Substitutions in a minibinder against a bacterial DUF4178 protein

The target was a bacterial DUF4178 domain-containing protein, with this sequence: MGLFKSMFGGGDSPPPSAKIESPKDLNPGDMLKMEFSDQTLVSGKTLKVTEQLFYDLSAVEKCKTVSIMEGADQRVLLSTSTVNPERPLELAVAILPETVFKIFKRKKFIAIFEEPDNTDHRISRKISADELNEWQGFVGESYFQERTNEAYRSKKDCRKETVLDSDWSAFDYKLMVSDDRQHAVRIEVFDGGRTDVYLIAYLALNKIEEYWPA

Its binding site combined a helical region, bearing both hydrophobic and charged side chains, with neighbouring strands and a short turn. The minibinder was 74 residues long and began as: MGKYFDKNGDFREEFQERFAYVIIAAEEYTEEFEGDPELKLRFARLLQEAAEKGKLTLKVFFELLREFKKEISK

Modelled complex:
Amino acid sequence: MGLFKSMFGGGDSPPPSAKIESPKDLNPGDMLKMEFSDQTLVSGKTLKVTEQLFYDLSAVEKCKTVSIMEGADQRVLLSTSTVNPERPLELAVAILPETVFKIFKRKKFIAIFEEPDNTDHRISRKISADELNEWQGFVGESYFQERTNEAYRSKKDCRKETVLDSDWSAFDYKLMVSDDRQHAVRIEVFDGGRTDVYLIAYLALNKIEEYWPA
Amino acid sequence: MGKYFDKNGDFREEFQERFAYVIIAAEEYTEEFEGDPELKLRFARLLQEAAEKGKLTLKVFFELLREFKKEISK
Repeated sequence: MGLFKSMFGGGDSPPPSAKIESPKDLNPGDMLKMEFSDQTLVSGKTLKVTEQLFYDLSAVEKCKTVSIMEGADQRVLLSTSTVNPERPLELAVAILPETVFKIFKRKKFIAIFEEPDNTDHRISRKISADELNEWQGFVGESYFQERTNEAYRSKKDCRKETVLDSDWSAFDYKLMVSDDRQHAVRIEVFDGGRTDVYLIAYLALNKIEEYWPA
Repeated sequence: MGKYFDKNGDFREEFQERFAYVIIAAEEYTEEFEGDPELKLRFARLLQEAAEKGKLTLKVFFELLREFKKEISK
């Protein structure tokens, strides 16, 4: 009995085999294998989609599919992006405020919010690459603010249905992109005061070695 | 004081994760209130009101701070 066959085709009647050619085709239960990469958190690991989030990023993308992956020491969000066309695979990890301020200077990070009309914001990594530990491969040296606009997030799959306005959660979207465009920091500010911060690495799509449909 | 702030003008513990970035900004940008508990409590009431309306973000924090500083400075 092969591990992946038993995980996909257990005792229940499986759905018809679906062709998975990119992260946009993923559904809960699907699995994939990561090639070796600079991101030690996921390098060479087999990951499974547990949940998905869907984004309306306005003019950027109307139905961005983000798969929440299990199989690493912490959850990784996997999707595609146009920020770096040569590296369209997007890996994101959520970080807590204490991690944000370990990596970036408080004043520079907070200034993004203090002067929201200013688009010249810049943040820089203040610790050496050796100090990144589990964040190895997820952090660039210096970032500029590429975008700030209202966006929307939902658990309803906009690939499969028209998602109602009431099912979208509005947020202020901010994207800091590194000078070489290999990394980003995404910031999602929700009306209730919650601010979600993600470290992002962009990789070539062939860093996904293989897919297995559920 | 209210739902979100204690009698000292500090966020109650159950809300500190949700407002973590606001708390950090307050530590950095309200030092001038340190010697004046009345100013601290007045500003905390503004933050409390915004939180009750579900609108207390870092953006709103800085809007309120700018308005408050104008009011108290001259």

All structures and outcomes reported here were computed with a structural model, so they are plausible predictions that no experiment has checked. Residues cited with numbers up to 74 belong to the binder, and those with higher numbers to the target. Each design was made from the best one so far, called the baseline, and compared with it.

With Y21->F, in the binder's first helix, the modelled interface deteriorated. Y21 had sat in a largely hydrophobic pocket formed by the target's P97, F101, F109, T195 and V197. Phenylalanine kept these contacts and also reached V100, so lost packing did not explain the result. The tyrosine hydroxyl may have suited the pocket, although no hydrogen bond was seen for it.

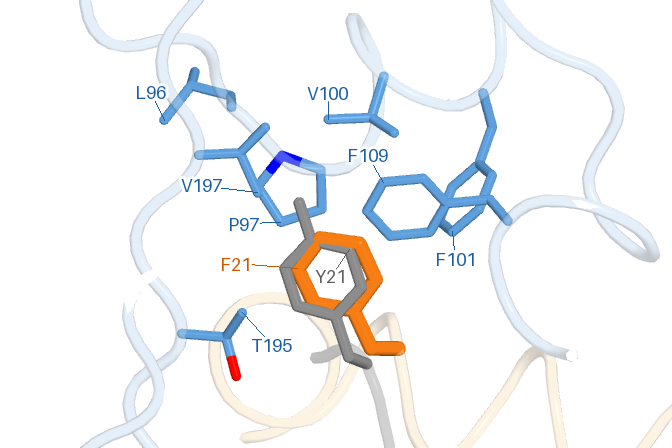
Y21->F, with the old side chain in gray, the new one in orange and target residues, including P97, F101, F109 and T195, in blue. Throughout, dashed lines are the polar contacts of just the one model drawn; the text follows the consensus of the predictions, so the two can differ.

Y29->E, further along that helix, left the prediction about level and was not kept. The tyrosine had rested against the target's I110 and E114 and hydrogen-bonded to E114. Glutamate gave this up and placed its negative charge near that of E114. Since such an exchange cost so little, the tyrosine had probably been contributing little overall.

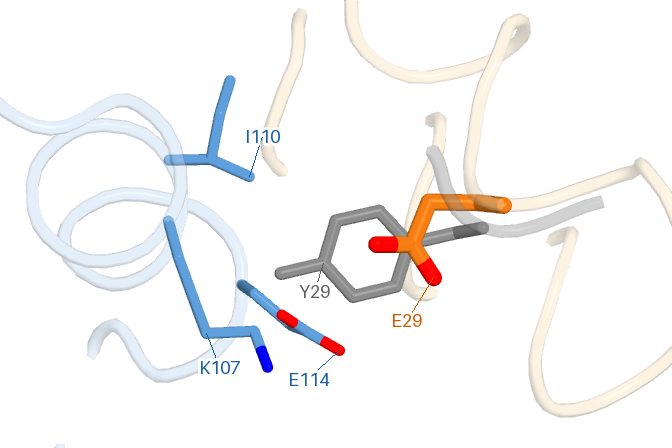
Y29->E beside the target's K107, I110 and E114.

The loop substitution L56->T brought a predicted loss. L56 had only brushed the target's turn at D191, G192 and G193, yet with threonine the binder could not be placed reliably. Such light contacts offered little explanation, though a polar, beta-branched residue may have altered the shape of the loop.

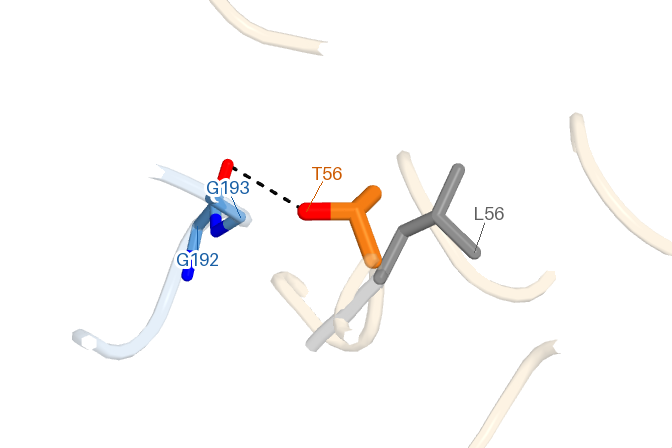
L56->T near the target's G192 and G193.

F62->D, in the third helix, made the modelled interface deteriorate sharply. F62 had lain against the target's I110, F113 and E114, and the aspartate design had no dependable binding arrangement. A short, charged side chain would be a poor cover for I110 and F113, and it was likely to be repelled by E114 as well.

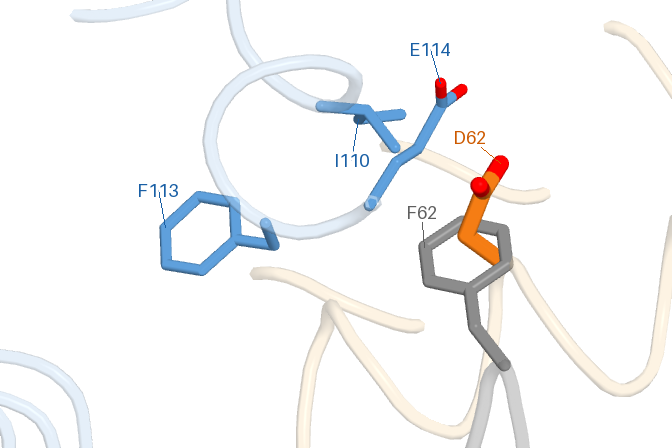
F62->D with the target's I110, F113 and E114.

Y29->F produced a predicted gain and became the baseline. Without the hydroxyl, the ring lost its hydrogen bond to the target's E114 and settled against K107, I110 and A111. Elsewhere the binder's Y21 picked up V100 and I110, and its L58 also reached I110. A wholly nonpolar ring apparently fitted this face of the target helix better, allowing closer packing around I110 that outweighed the hydrogen bond.

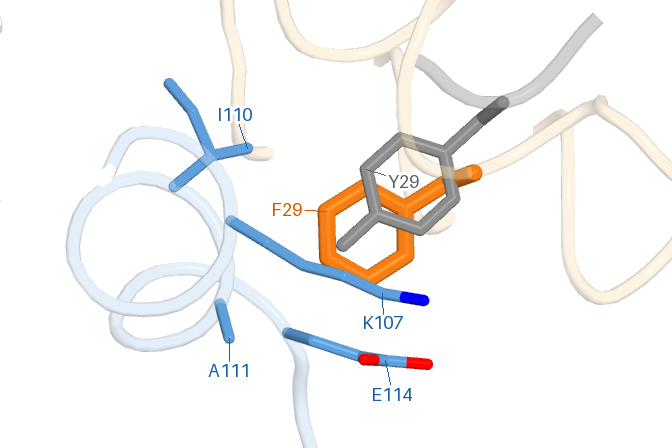
Y29->F among the target's K107, I110, A111 and E114.

A large predicted loss followed R66->W in the third helix. R66 had hydrogen-bonded to the backbone of the target's E114 in the starting design, but it held no persistent contact in this baseline, and neither did tryptophan. The differences lay elsewhere: the binder's A25 gained I110, while Y21 lost I110, F29 lost K107 and E27 lost its salt bridge to R106. The bulky ring may have disturbed the binder's seating indirectly, but local contacts did not account for it.

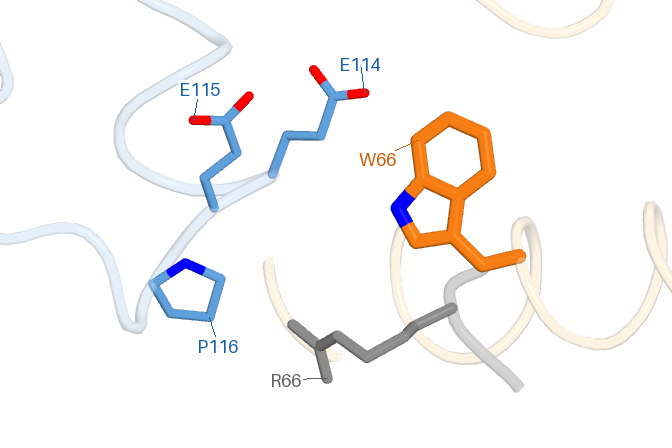
R66->W with the target's E114, E115 and P116.

When F29->L was tried, the modelled interface deteriorated. Whereas phenylalanine had covered the target's K107, I110 and A111, leucine merely grazed I110 and E114, and the binder's Y21, I24 and L58 all lost touch with I110. Hydrophobicity alone therefore seemed insufficient at position 29, where the reach and flat face of the phenyl ring probably mattered.

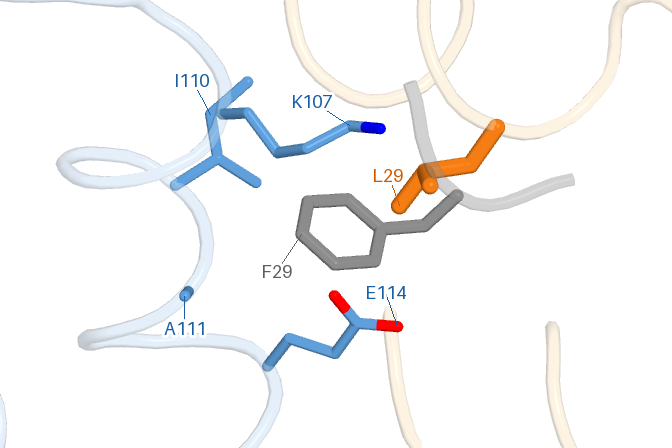
F29->L alongside the target's K107, I110, A111 and E114.

Y21->H caused a steep predicted loss. In the baseline, Y21 was surrounded by the target's P97, V100, F101, F109, I110 and T195, but with histidine the binder's position became uncertain. The smaller, more polar ring presumably filled this pocket poorly and was more costly to remove from water.

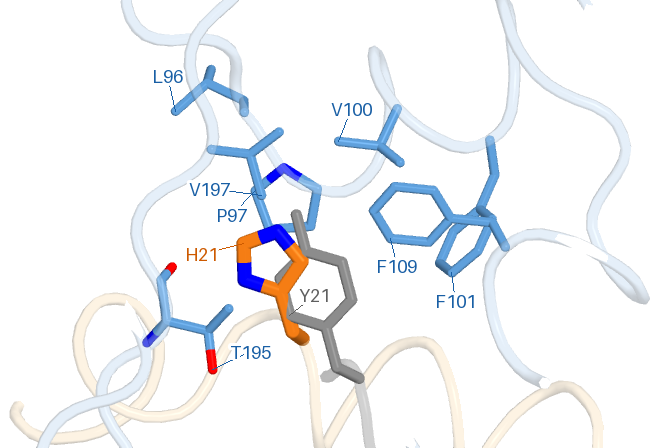
Y21->H with target residues including P97, V100, F101 and F109.

A larger ring at the same position, Y21->W, gave a predicted loss. Tryptophan retained the tyrosine's partners and added the target's V197, but its neighbours rearranged. The binder's A20 lost P97, I24 traded R106 and I110 for P97, and F19 met G193. The pocket seemed to accept the extra bulk only by shifting the helix's other contacts, leaving tyrosine the best of the rings tried there.

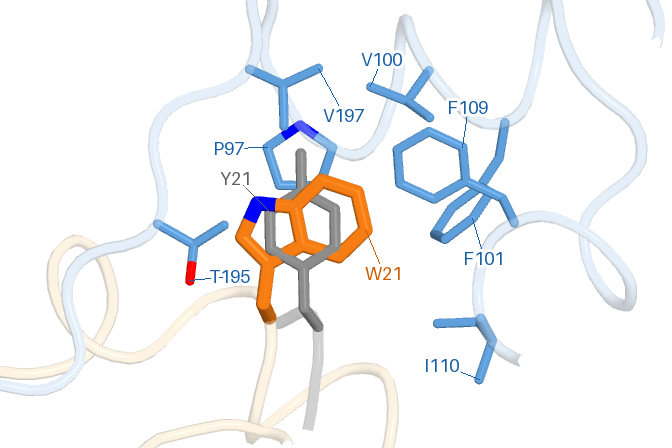
Y21->W amid the target's P97, V100, F101, F109, I110, T195 and V197.

The modelled interface deteriorated with F62->Y. The new ring still met the target's I110 and E114 but no longer touched F113. Although the binder's K59 gained P116, Y21 and I24 lost I110, and the salt bridge from E27 to R106 disappeared. Taken with the aspartate design, this suggested that the patch around F113 preferred a fully nonpolar partner and had little room for a hydroxyl.

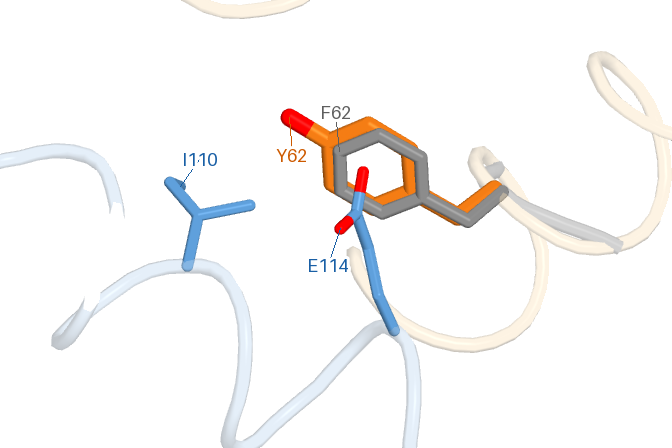
F62->Y near the target's I110 and E114, with the old binder superimposed on the new pose.

I24->A, in the first helix, improved the modelled interface and joined F29 in the baseline. Despite its size, alanine touched the same target residues as isoleucine, namely F101, R106 and I110, and the binder's E27 now lay against R106. A methyl group was apparently enough here and may have let the helices approach more comfortably. Alanine's strong preference for helical structure could also have helped.

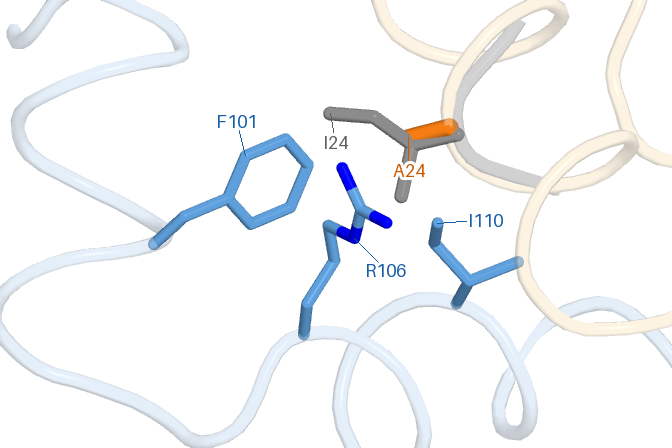
I24->A facing the target's F101, R106 and I110.

One helical turn away, E28->L led to a large predicted loss. The glutamate had run alongside the target's R106 and K107 and formed a salt bridge with R106. Leucine touched both and added I110, but it could not pair with their positive charges. The binder's A24 and E27 also lost their packing against R106, and F29 lost A111. Charge complementarity was probably worth more here than added hydrophobic contact.

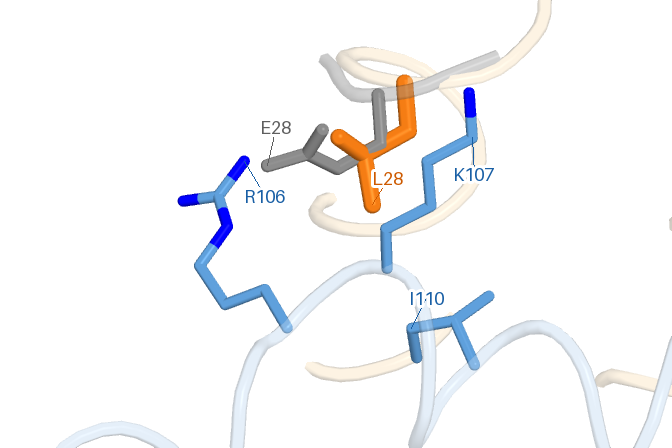
E28->L beside the target's R106, K107 and I110.

With L56->Q, the modelled interface deteriorated markedly. Leucine had skimmed the target's G192 and G193, and glutamine skimmed only G192, yet the whole binder shifted. Its R18 gained a hydrogen bond to the G192 backbone, Y21 reached F113 and A25 reached E114, while A24 and E27 stopped packing against R106 and F29 left K107. Both polar replacements had now fared poorly, suggesting that leucine helped hold the binder's own loop in shape.

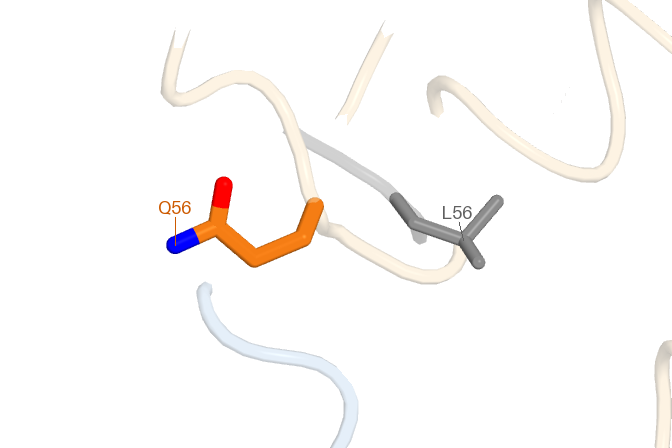
L56->Q, with the old binder superimposed on the new pose and no target residue near enough to be drawn.

L58->W, near the start of the third helix, resulted in a heavy predicted loss. Leucine had contacted the target's I110 and F113, whereas tryptophan kept F113, gave up I110 and hydrogen-bonded to T195. New hydrogen bonds also linked the binder's Y21 to the I95 backbone and the A24 backbone to R106. However, Y21 lost its packing against F101, as did A24 and E27 against R106. The large ring likely disrupted a close fit that the added hydrogen bonds could not replace.

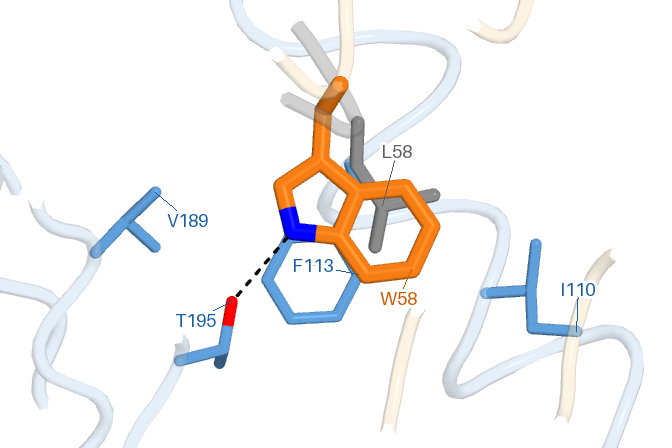
L58->W with the target's I110, F113, V189 and T195.

R18->Q, in the first helix, made no appreciable difference to the prediction, and the baseline kept its arginine. That residue had lightly touched the target's G192 and G193, and glutamine lightly touched G192 alone. The positive charge seemed to matter little at this edge of the interface.

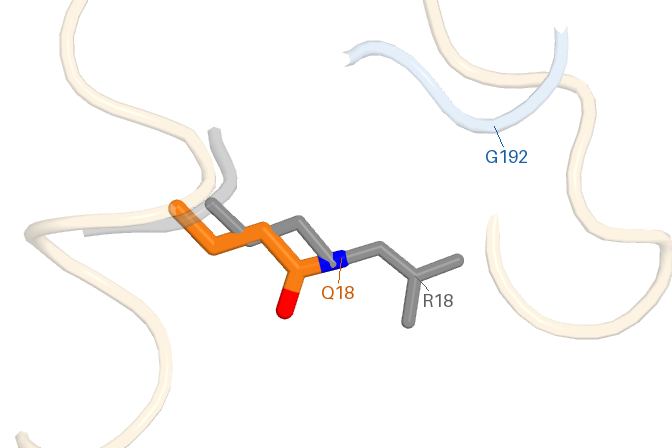
R18->Q near the target's G192.

T57->N, in the loop, yielded a predicted gain and was carried into the baseline. Threonine had contacted only the target's V189, while asparagine also lay against F190 and hydrogen-bonded to its backbone. The binder's K55 gained a salt bridge with D191, F19 met G193 and F29 met E114, though a backbone hydrogen bond between G54 and G192 was lost. An exposed strand backbone offers polar partners, and the asparagine amide appeared to have the reach and geometry to use one.

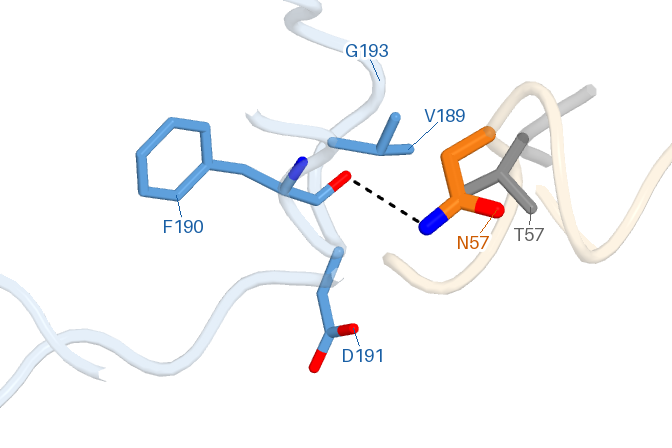
T57->N alongside the target's V189, F190, D191 and G193.

After N57->I, the modelled interface deteriorated severely. Isoleucine touched the target's V189 and G193 but lost F190, and its side chain could not form the hydrogen bond. Across the interface, the binder's A24, E27 and E28 all lost their packing against R106. The order of asparagine, then threonine, then isoleucine was consistent with a position that favoured a polar group able to reach the strand's backbone.

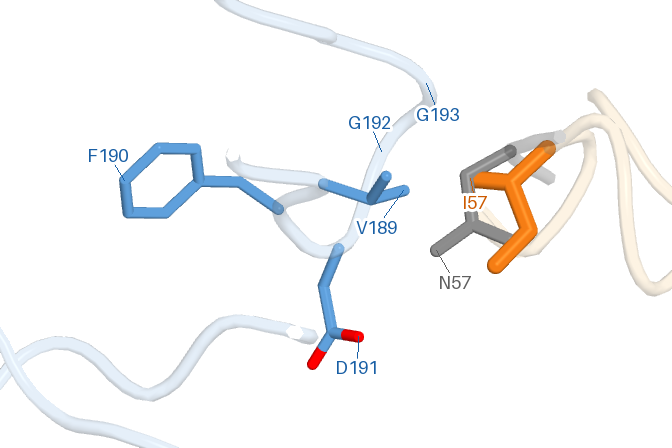
N57->I with the target's V189, F190, D191, G192 and G193.

The best design overall combined Y29->F, I24->A and T57->N. It showed a large predicted gain over the start, and its interface was modelled with confidence. Its sequence was: MGKYFDKNGDFREEFQERFAYVIAAAEEFTEEFEGDPELKLRFARLLQEAAEKGKLNLKVFFELLREFKKEISK

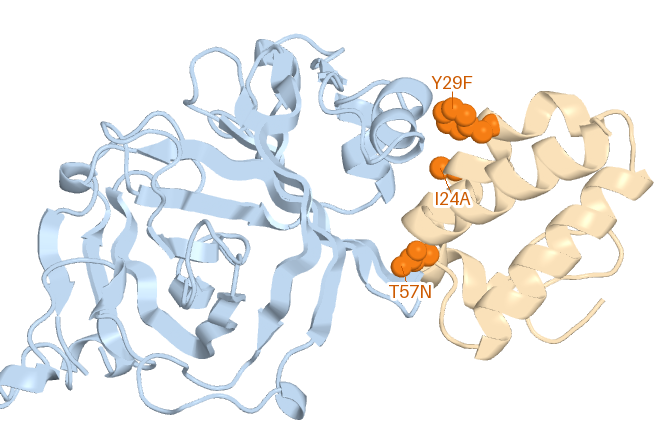
The whole final complex, with the target in pale blue, the binder in pale orange and the substituted side chains A24, F29 and N57 as orange spheres.

Taken together, the predictions favoured a closely fitted hydrophobic centre against the target's helical region. Tyrosine suited binder position 21, in the pocket lined by P97, V100, F101 and F109. Phenylalanines at 29 and 62 and leucine at 58 gathered around the target's I110, with the latter pair also covering F113, while a small alanine suited position 24. Size and polarity needed matching at each site: tryptophan was disfavoured at 21 and 58, histidine at 21, leucine at 29 and aspartate at 62, and the ring hydroxyl preferred at 21 was better omitted at 29 and 62.

Around that centre, the predictions favoured complementary polar groups. The binder's E27 and E28 paired with the target's R106, and N57 hydrogen-bonded to the F190 backbone. Its K55 and K59 formed salt bridges with D191 and D172 in the best design, although neither they nor E27 were tested by substitution. The modelling argued against hydrophobic replacements at 28 and 57, polar replacements for L56 and tryptophan at 66, even though the last two positions made little side-chain contact with the target when they were changed. Extra contacts were no guarantee of a predicted gain, particularly when packing around the target's R106 and I110 was lost in exchange.